Side-chain choices in a minibinder against a translation elongation factor-like protein

How can a helix grip a sheet whose nonpolar side chains lie among acids, amides and lysines? It has to cover the greasy surface without stripping water from charges that then find no partner. That is the problem posed by this site on a bacterial translation elongation factor-like protein. Nothing here rests on binding measurements: every structure and every outcome is a computed prediction.

Target sequence: MNLADKGKKLGIVTHFYDKIGVGIVKLDSNLKVGDKLKFSGNNTDFEQVISQMQFDHKDIETAKKGQEVGIKLDGVVKKGDSAYIL

Starting minibinder, 74 residues: MLSLLEIVKERQEEIAEKAKSVEELKRELEELIRKVERYVEENGGDPELVEILGRSYIAANFYIKAAEEAAAAQ

Predicted complex (target, then binder):
Amino acid sequence: MNLADKGKKLGIVTHFYDKIGVGIVKLDSNLKVGDKLKFSGNNTDFEQVISQMQFDHKDIETAKKGQEVGIKLDGVVKKGDSAYIL
Amino acid sequence: MLSLLEIVKERQEEIAEKAKSVEELKRELEELIRKVERYVEENGGDPELVEILGRSYIAANFYIKAAEEAAAAQ
């Protein structure tokens, strides 16, 4: 367990759309716009506040554990990268 | 060898590059999504294909939003 980490485990990146800067994240925890996230992995290490998130054809403000959501990212990620709520 | 996810991703990129208007962009992306939906149905709703469809919807919406924002800034 990664108990020394800087936040709660949010989920895993499952895909990245590089032309539009959108990461797809499978959620292990609830999430809302305005939350601050940390993305971490091999060659990935950045933080951002969520400003845009999508599920089911539309912009959403909240998302639930178990959903796969699209998040507009400030940095580059790849499949397998971890996301944390700070 | 390209997976379905990669094929749809590349087609979305091509549509976004070539569309002459927000309306054309929306029409072309929606048609592509309907084709993916039919493919998923034809393959018995395979969970992996359903995930690809969901991701494709997300990407299409972000493409459209970006185009709408660009048009509004004009």

In the starting model, binder helix 3 lies against the target's strands, while helix 1 meets the target between H15 and K19. Each variant is made from, and compared with, the template, meaning the best design so far.

What does the substitution Y57R do in helix 3?

Prediction: Predicted affinity is much higher. Tyrosine rests against target H57; arginine keeps that contact and adds a salt bridge to target D56. Pairing with this acidic loop residue probably supplies the gain. Y57R enters the template.

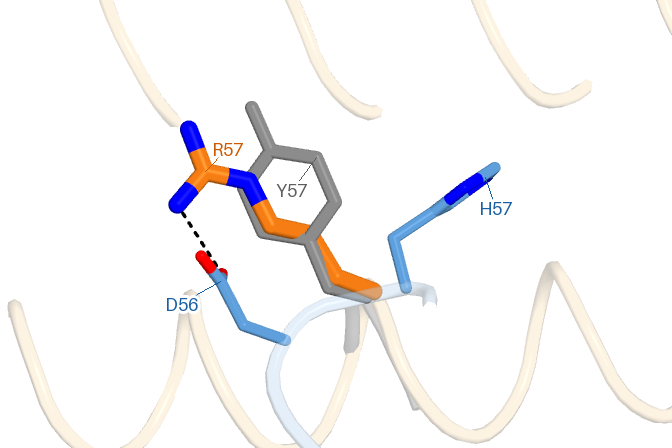
Y57R beside target D56 and H57, with the old side chain gray, the new one orange and target residues blue. Only one of the repeated predictions is pictured each time, with dashes for its possible hydrogen bonds; the description keeps to bonds found in a majority of the models.

How does Y63F, also in helix 3, fare?

Prediction: It lowers predicted affinity, so Y63 stays. Both rings touch target I20, and phenylalanine also reaches target K19. However, binder N61 and K65 lose their close packing with target H57 and D59, respectively, suggesting that removing the hydroxyl subtly changes how the helix sits.

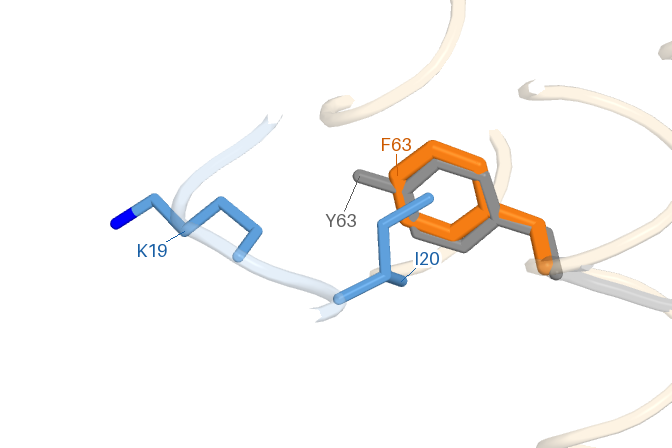
Y63F with target K19 and I20.

What follows from F62A, one position earlier?

Prediction: Predicted affinity is far lower. Phenylalanine lies across target V22, Q52, Q54, G70 and K72, whereas the alanine variant cannot be placed reliably on the target. A methyl group is probably too small to cover this patch, where the target's glycine leaves room for a ring.

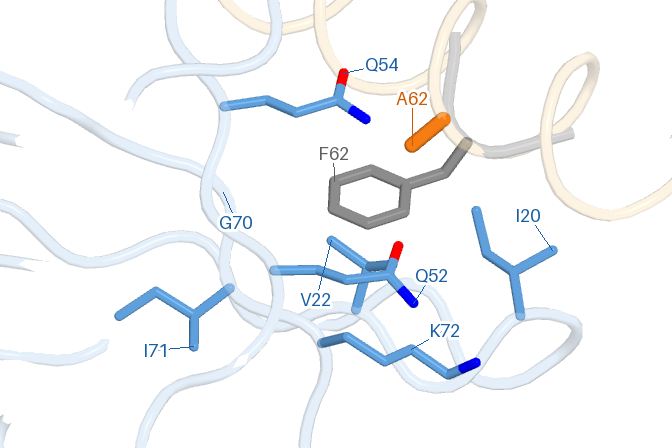
F62A laid onto the template's pose, near target V22, Q52, Q54, G70 and K72.

What happens when R55E reverses a charge in helix 3?

Prediction: The variant has lower predicted affinity. Arginine forms a salt bridge with target E68 and touches target Y17 and I24. Glutamate still touches those two and hydrogen-bonds to target H15 and Y17, but brings a negative charge close to E68. Repulsion in place of attraction probably outweighs those bonds.

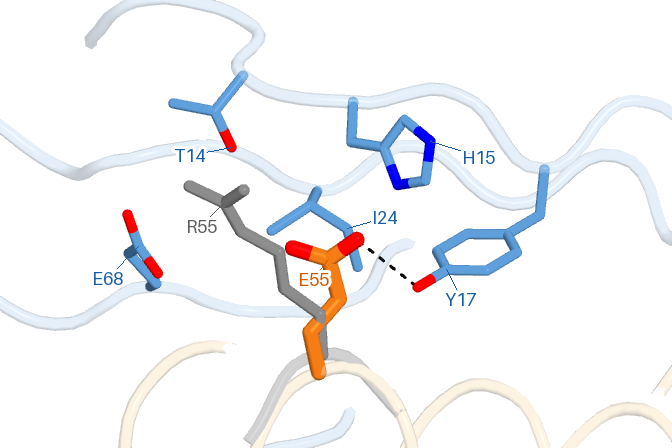
R55E with target H15, Y17, I24 and E68.

How does helix 3 respond to E51D/F62D?

Prediction: Predicted affinity falls steeply, and no dependable binding arrangement emerges. Binder E51 only grazes target K26 and E68, whereas F62 sits in the middle of the interface. A short acid replacing that ring is the likelier cause, though the pair does not separate the effects.

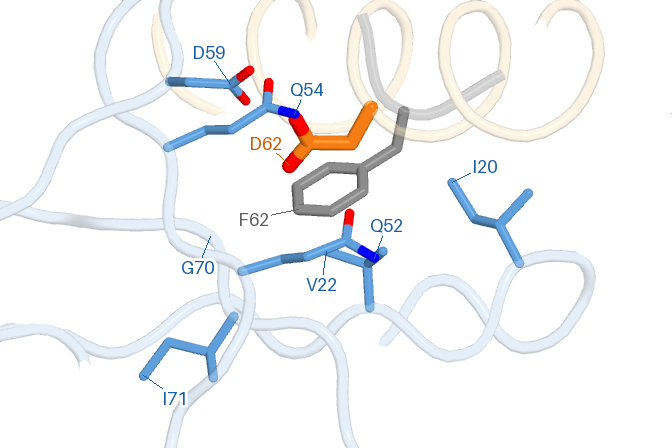
F62D laid onto the template's pose, near target V22, Q52, Q54 and G70.

What about methionine at that position, F62M?

Prediction: Predicted affinity is again much lower. Methionine retains target V22 and Q54 but gives up Q52, G70 and K72. Among other shifts, binder K9 loses its salt bridge to target D18. Being nonpolar seems insufficient, since a flexible chain lacks the broad face of a ring.

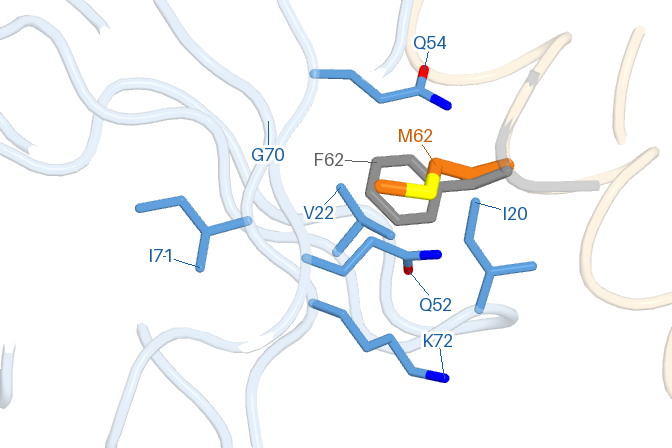
F62M with target V22, Q52, Q54, G70 and K72.

What is the effect of F62V/Y63I?

Prediction: The pair gives far lower predicted affinity. The original rings cover the patch around target V22 and neighboring I20; with branched aliphatic side chains, the binder's placement becomes uncertain. Lost aromatic surface is a plausible reason, but neither substitution can be blamed alone.

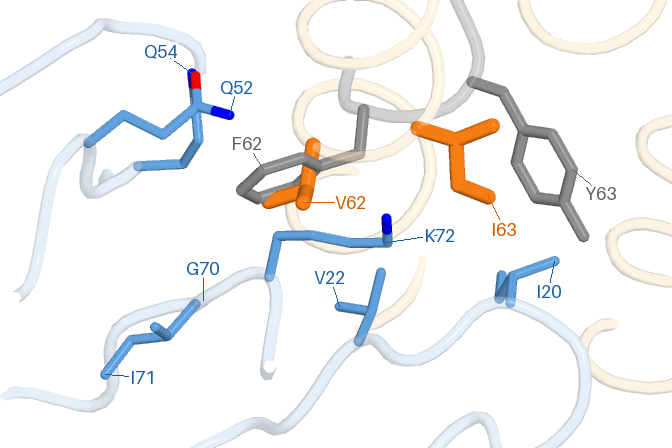
F62V/Y63I with target I20, V22, Q54, G70 and K72.

Where does N61Y, in helix 3, leave the design?

Prediction: Predicted affinity is essentially unchanged, and N61 stays. Both side chains lie against target Q54 and H57. Asparagine hydrogen-bonds to Q54, while tyrosine bonds to target D59 instead, and binder K65 loses its packing there. The exchange appears roughly even.

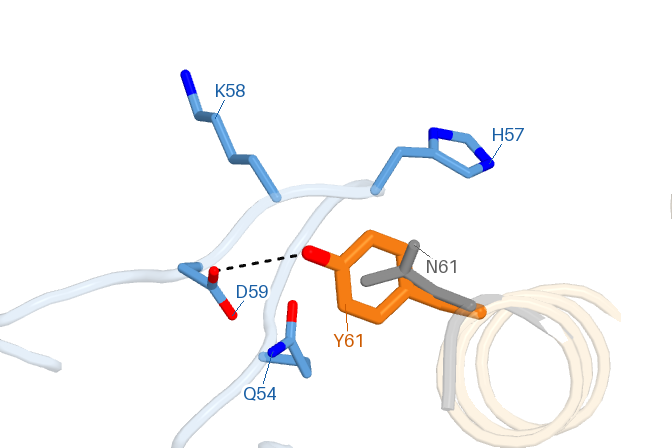
N61Y with target Q54, H57 and D59.

What comes of E13M/F62N, spanning helices 1 and 3?

Prediction: Much lower predicted affinity results, with no trustworthy model of the complex. Binder E13 touches target K19 and sits near the like charge of target D18. Any relief from removing that acid is probably overwhelmed by exchanging the F62 ring for a small amide, although neither change is tested alone.

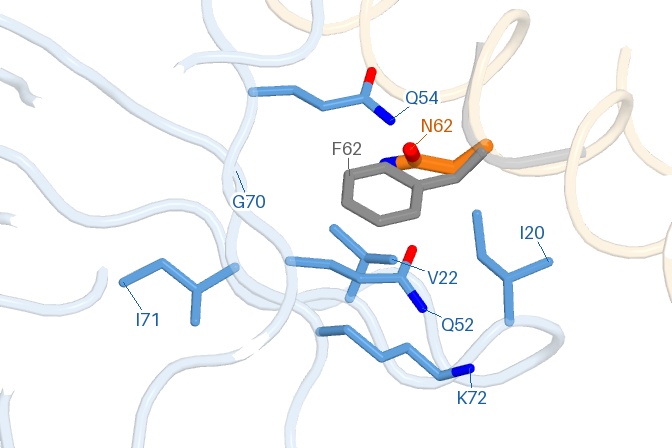
F62N laid onto the template's pose, near target V22, Q52, Q54, G70 and K72.

How does F62W/A66D, in helix 3, compare with the template?

Prediction: Predicted affinity is higher. Tryptophan keeps an aromatic face against target V22, Q52, Q54 and K72. Aspartate adds a salt bridge to that same lysine, where alanine has no lasting contact. The larger ring, the charge pair or both may be responsible, and both substitutions are carried forward.

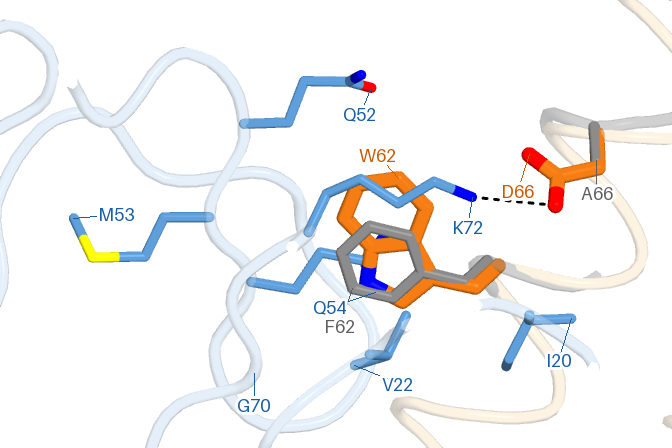
F62W/A66D with target V22, Q52, Q54 and K72.

What does I58R/N61G do to the same helix?

Prediction: It leaves predicted affinity far lower and the binding geometry unresolved. In the template, I58 fits against target I24, D56, V69 and G70, and N61 hydrogen-bonds to the backbone of target H57. Arginine may bury a charge on largely nonpolar surface, while glycine removes a bonding side chain and may loosen the helix.

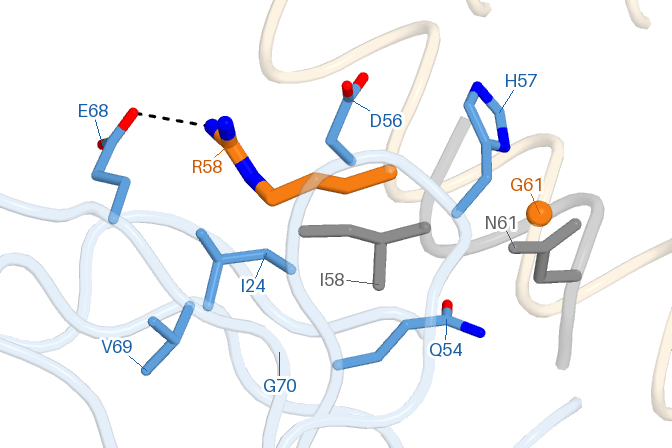
I58R/N61G with target I24, D56, H57, V69 and G70.

How does R57Y/I58W turn out?

Prediction: Predicted affinity drops sharply, and the variant finds no convincing position. Restoring tyrosine removes the charge that pairs with target D56, and tryptophan may be too bulky for isoleucine's place beside target I24 and G70. Either could contribute.

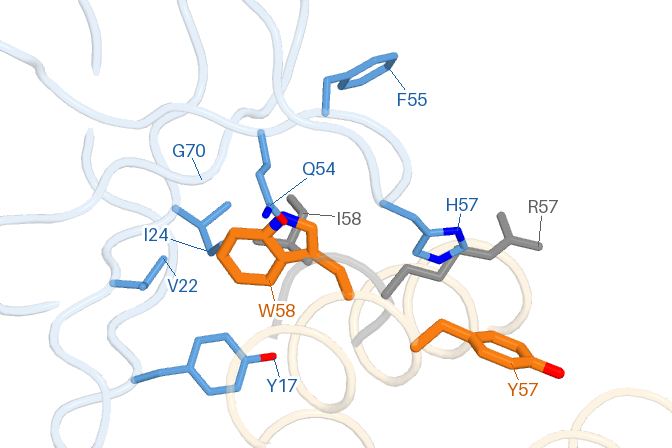
R57Y/I58W with target I24, H57 and G70.

What if that reversion accompanies a helix 1 change, as K9E/R57Y?

Prediction: Predicted affinity holds about level, and the template stands. Salt bridges to target D18 and D56 disappear. Binder E9 keeps contact with target Y17 and gains a hydrogen bond to target H15, despite lying near acidic D18. Given the earlier effect of Y57R, the contacts do not readily explain this; the new bond may compensate, or R57 may matter less in this template.

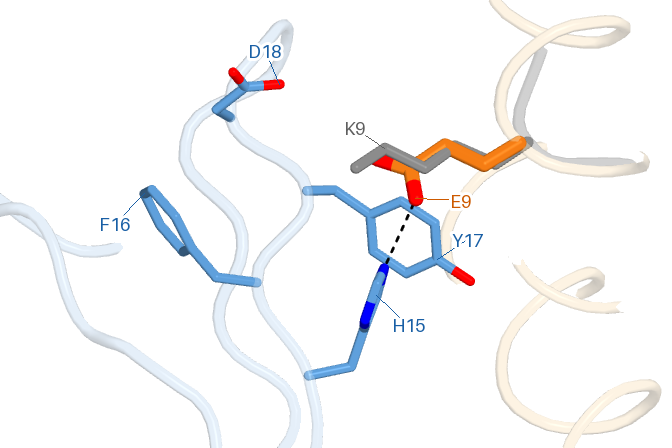
K9E with target H15, Y17 and D18.

What happens when D66E lengthens an acid in helix 3?

Prediction: There is no clear change in predicted affinity, so D66 remains. Either acid forms a salt bridge with target K72, whose flexible side chain presumably accommodates both lengths.

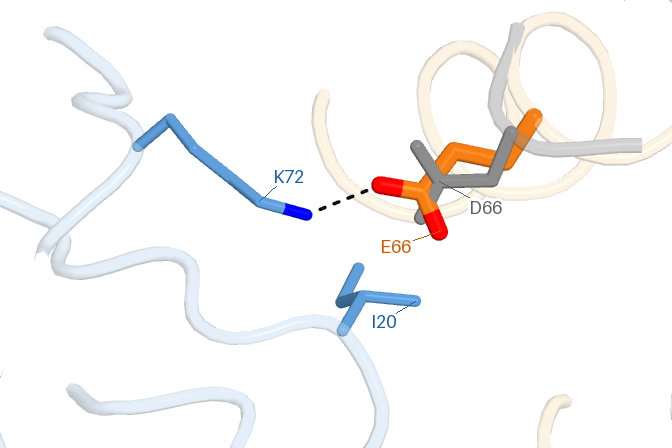
D66E with target I20 and K72.

What is the outcome of A59F in helix 3?

Prediction: Predicted affinity is much lower. Alanine sits against target Y17; phenylalanine touches both Y17 and target I20. Binder E51 gains a salt bridge to target K26, but binder K9 loses its bridge to target D18. The contacts give no clear explanation, though the ring may wedge apart a close fit.

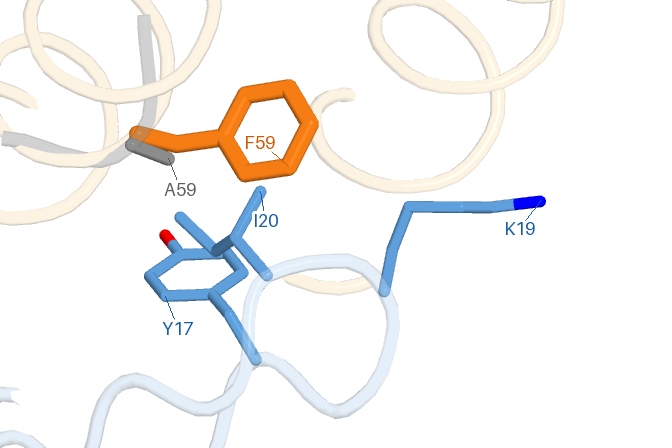
A59F with target Y17, K19 and I20.

How does E6T, in helix 1, affect the design?

Prediction: Predicted affinity stays about the same, and E6 is retained. Glutamate only brushes target H15, and threonine makes no persistent contact, so little seems to be at stake here.

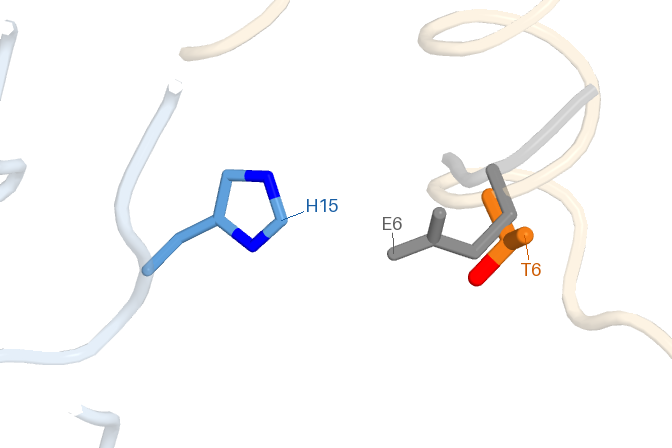
E6T with target H15.

What does K9H do in that helix?

Prediction: The result is higher predicted affinity. Histidine gives up lysine's salt bridge to target D18, stays against target Y17 and hydrogen-bonds to target H15, while binder R55 loses its packing with Y17. The H15 bond may be worth more than the charge pair, and histidine makes it without the negative charge that glutamate brings near D18. K9H joins the template.

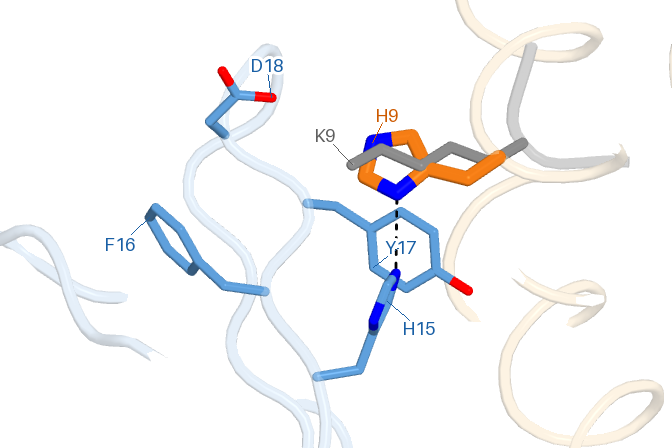
K9H with target H15, Y17 and D18.

What follows from E13K/I58Y, in helices 1 and 3?

Prediction: Predicted affinity is far lower, and the complex cannot be modelled with confidence. Lysine would remove the like-charge pairing of binder E13 with target D18, so suspicion falls on tyrosine crowding isoleucine's place against target I24 and G70. The pair leaves that unproven.

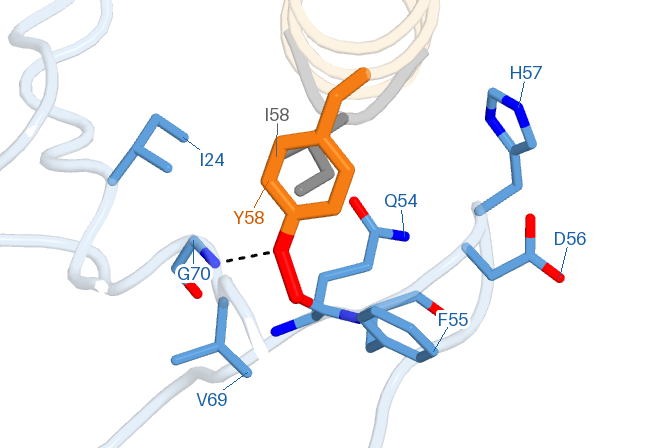
I58Y with target I24, V69 and G70.

The best design overall carries K9H/Y57R/F62W/A66D. Its predicted affinity is much higher than that of the starting design, and its interface is modelled with confidence.

Final sequence: MLSLLEIVHERQEEIAEKAKSVEELKRELEELIRKVERYVEENGGDPELVEILGRSRIAANWYIKDAEEAAAAQ

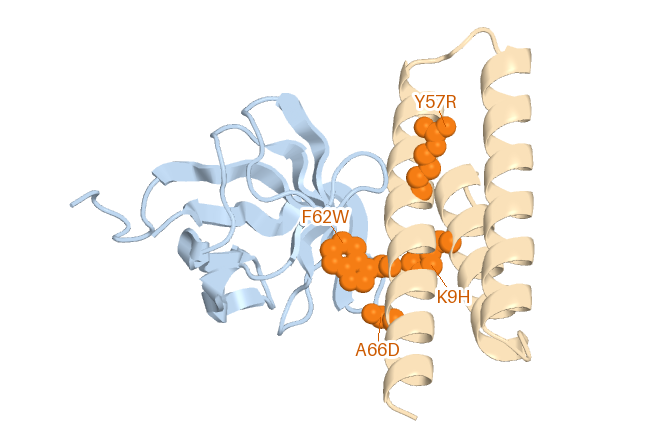
The whole final complex, with the target pale blue, the binder pale orange and side chains that differ from the start as orange spheres.

The predictions favor an interface carried by binder helix 3, with a broad aromatic side chain at position 62 over target V22, Q52, Q54, G70 and K72. Phenylalanine serves, as does tryptophan alongside an acid at 66, where aspartate or glutamate pairs with target K72. Nearby, they favor keeping isoleucine at 58 against target I24 and G70, alanine at 59 against target Y17, and tyrosine at 63 against target I20.

Around this center, the models prefer arginine at binder position 55 for target E68, and histidine at 9 for target H15 and Y17. They also favor arginine at 57 beside target D56 and H57, although its salt bridge is absent from the final model and its value may depend on context. Binder positions 6 and 61 tolerate threonine and tyrosine, respectively.

The predictions argue against a nonaromatic residue at binder position 62, an acid at 55 and a bulky ring at 59. Large or charged replacements at 58 also look unfavorable, though that evidence comes only from paired substitutions.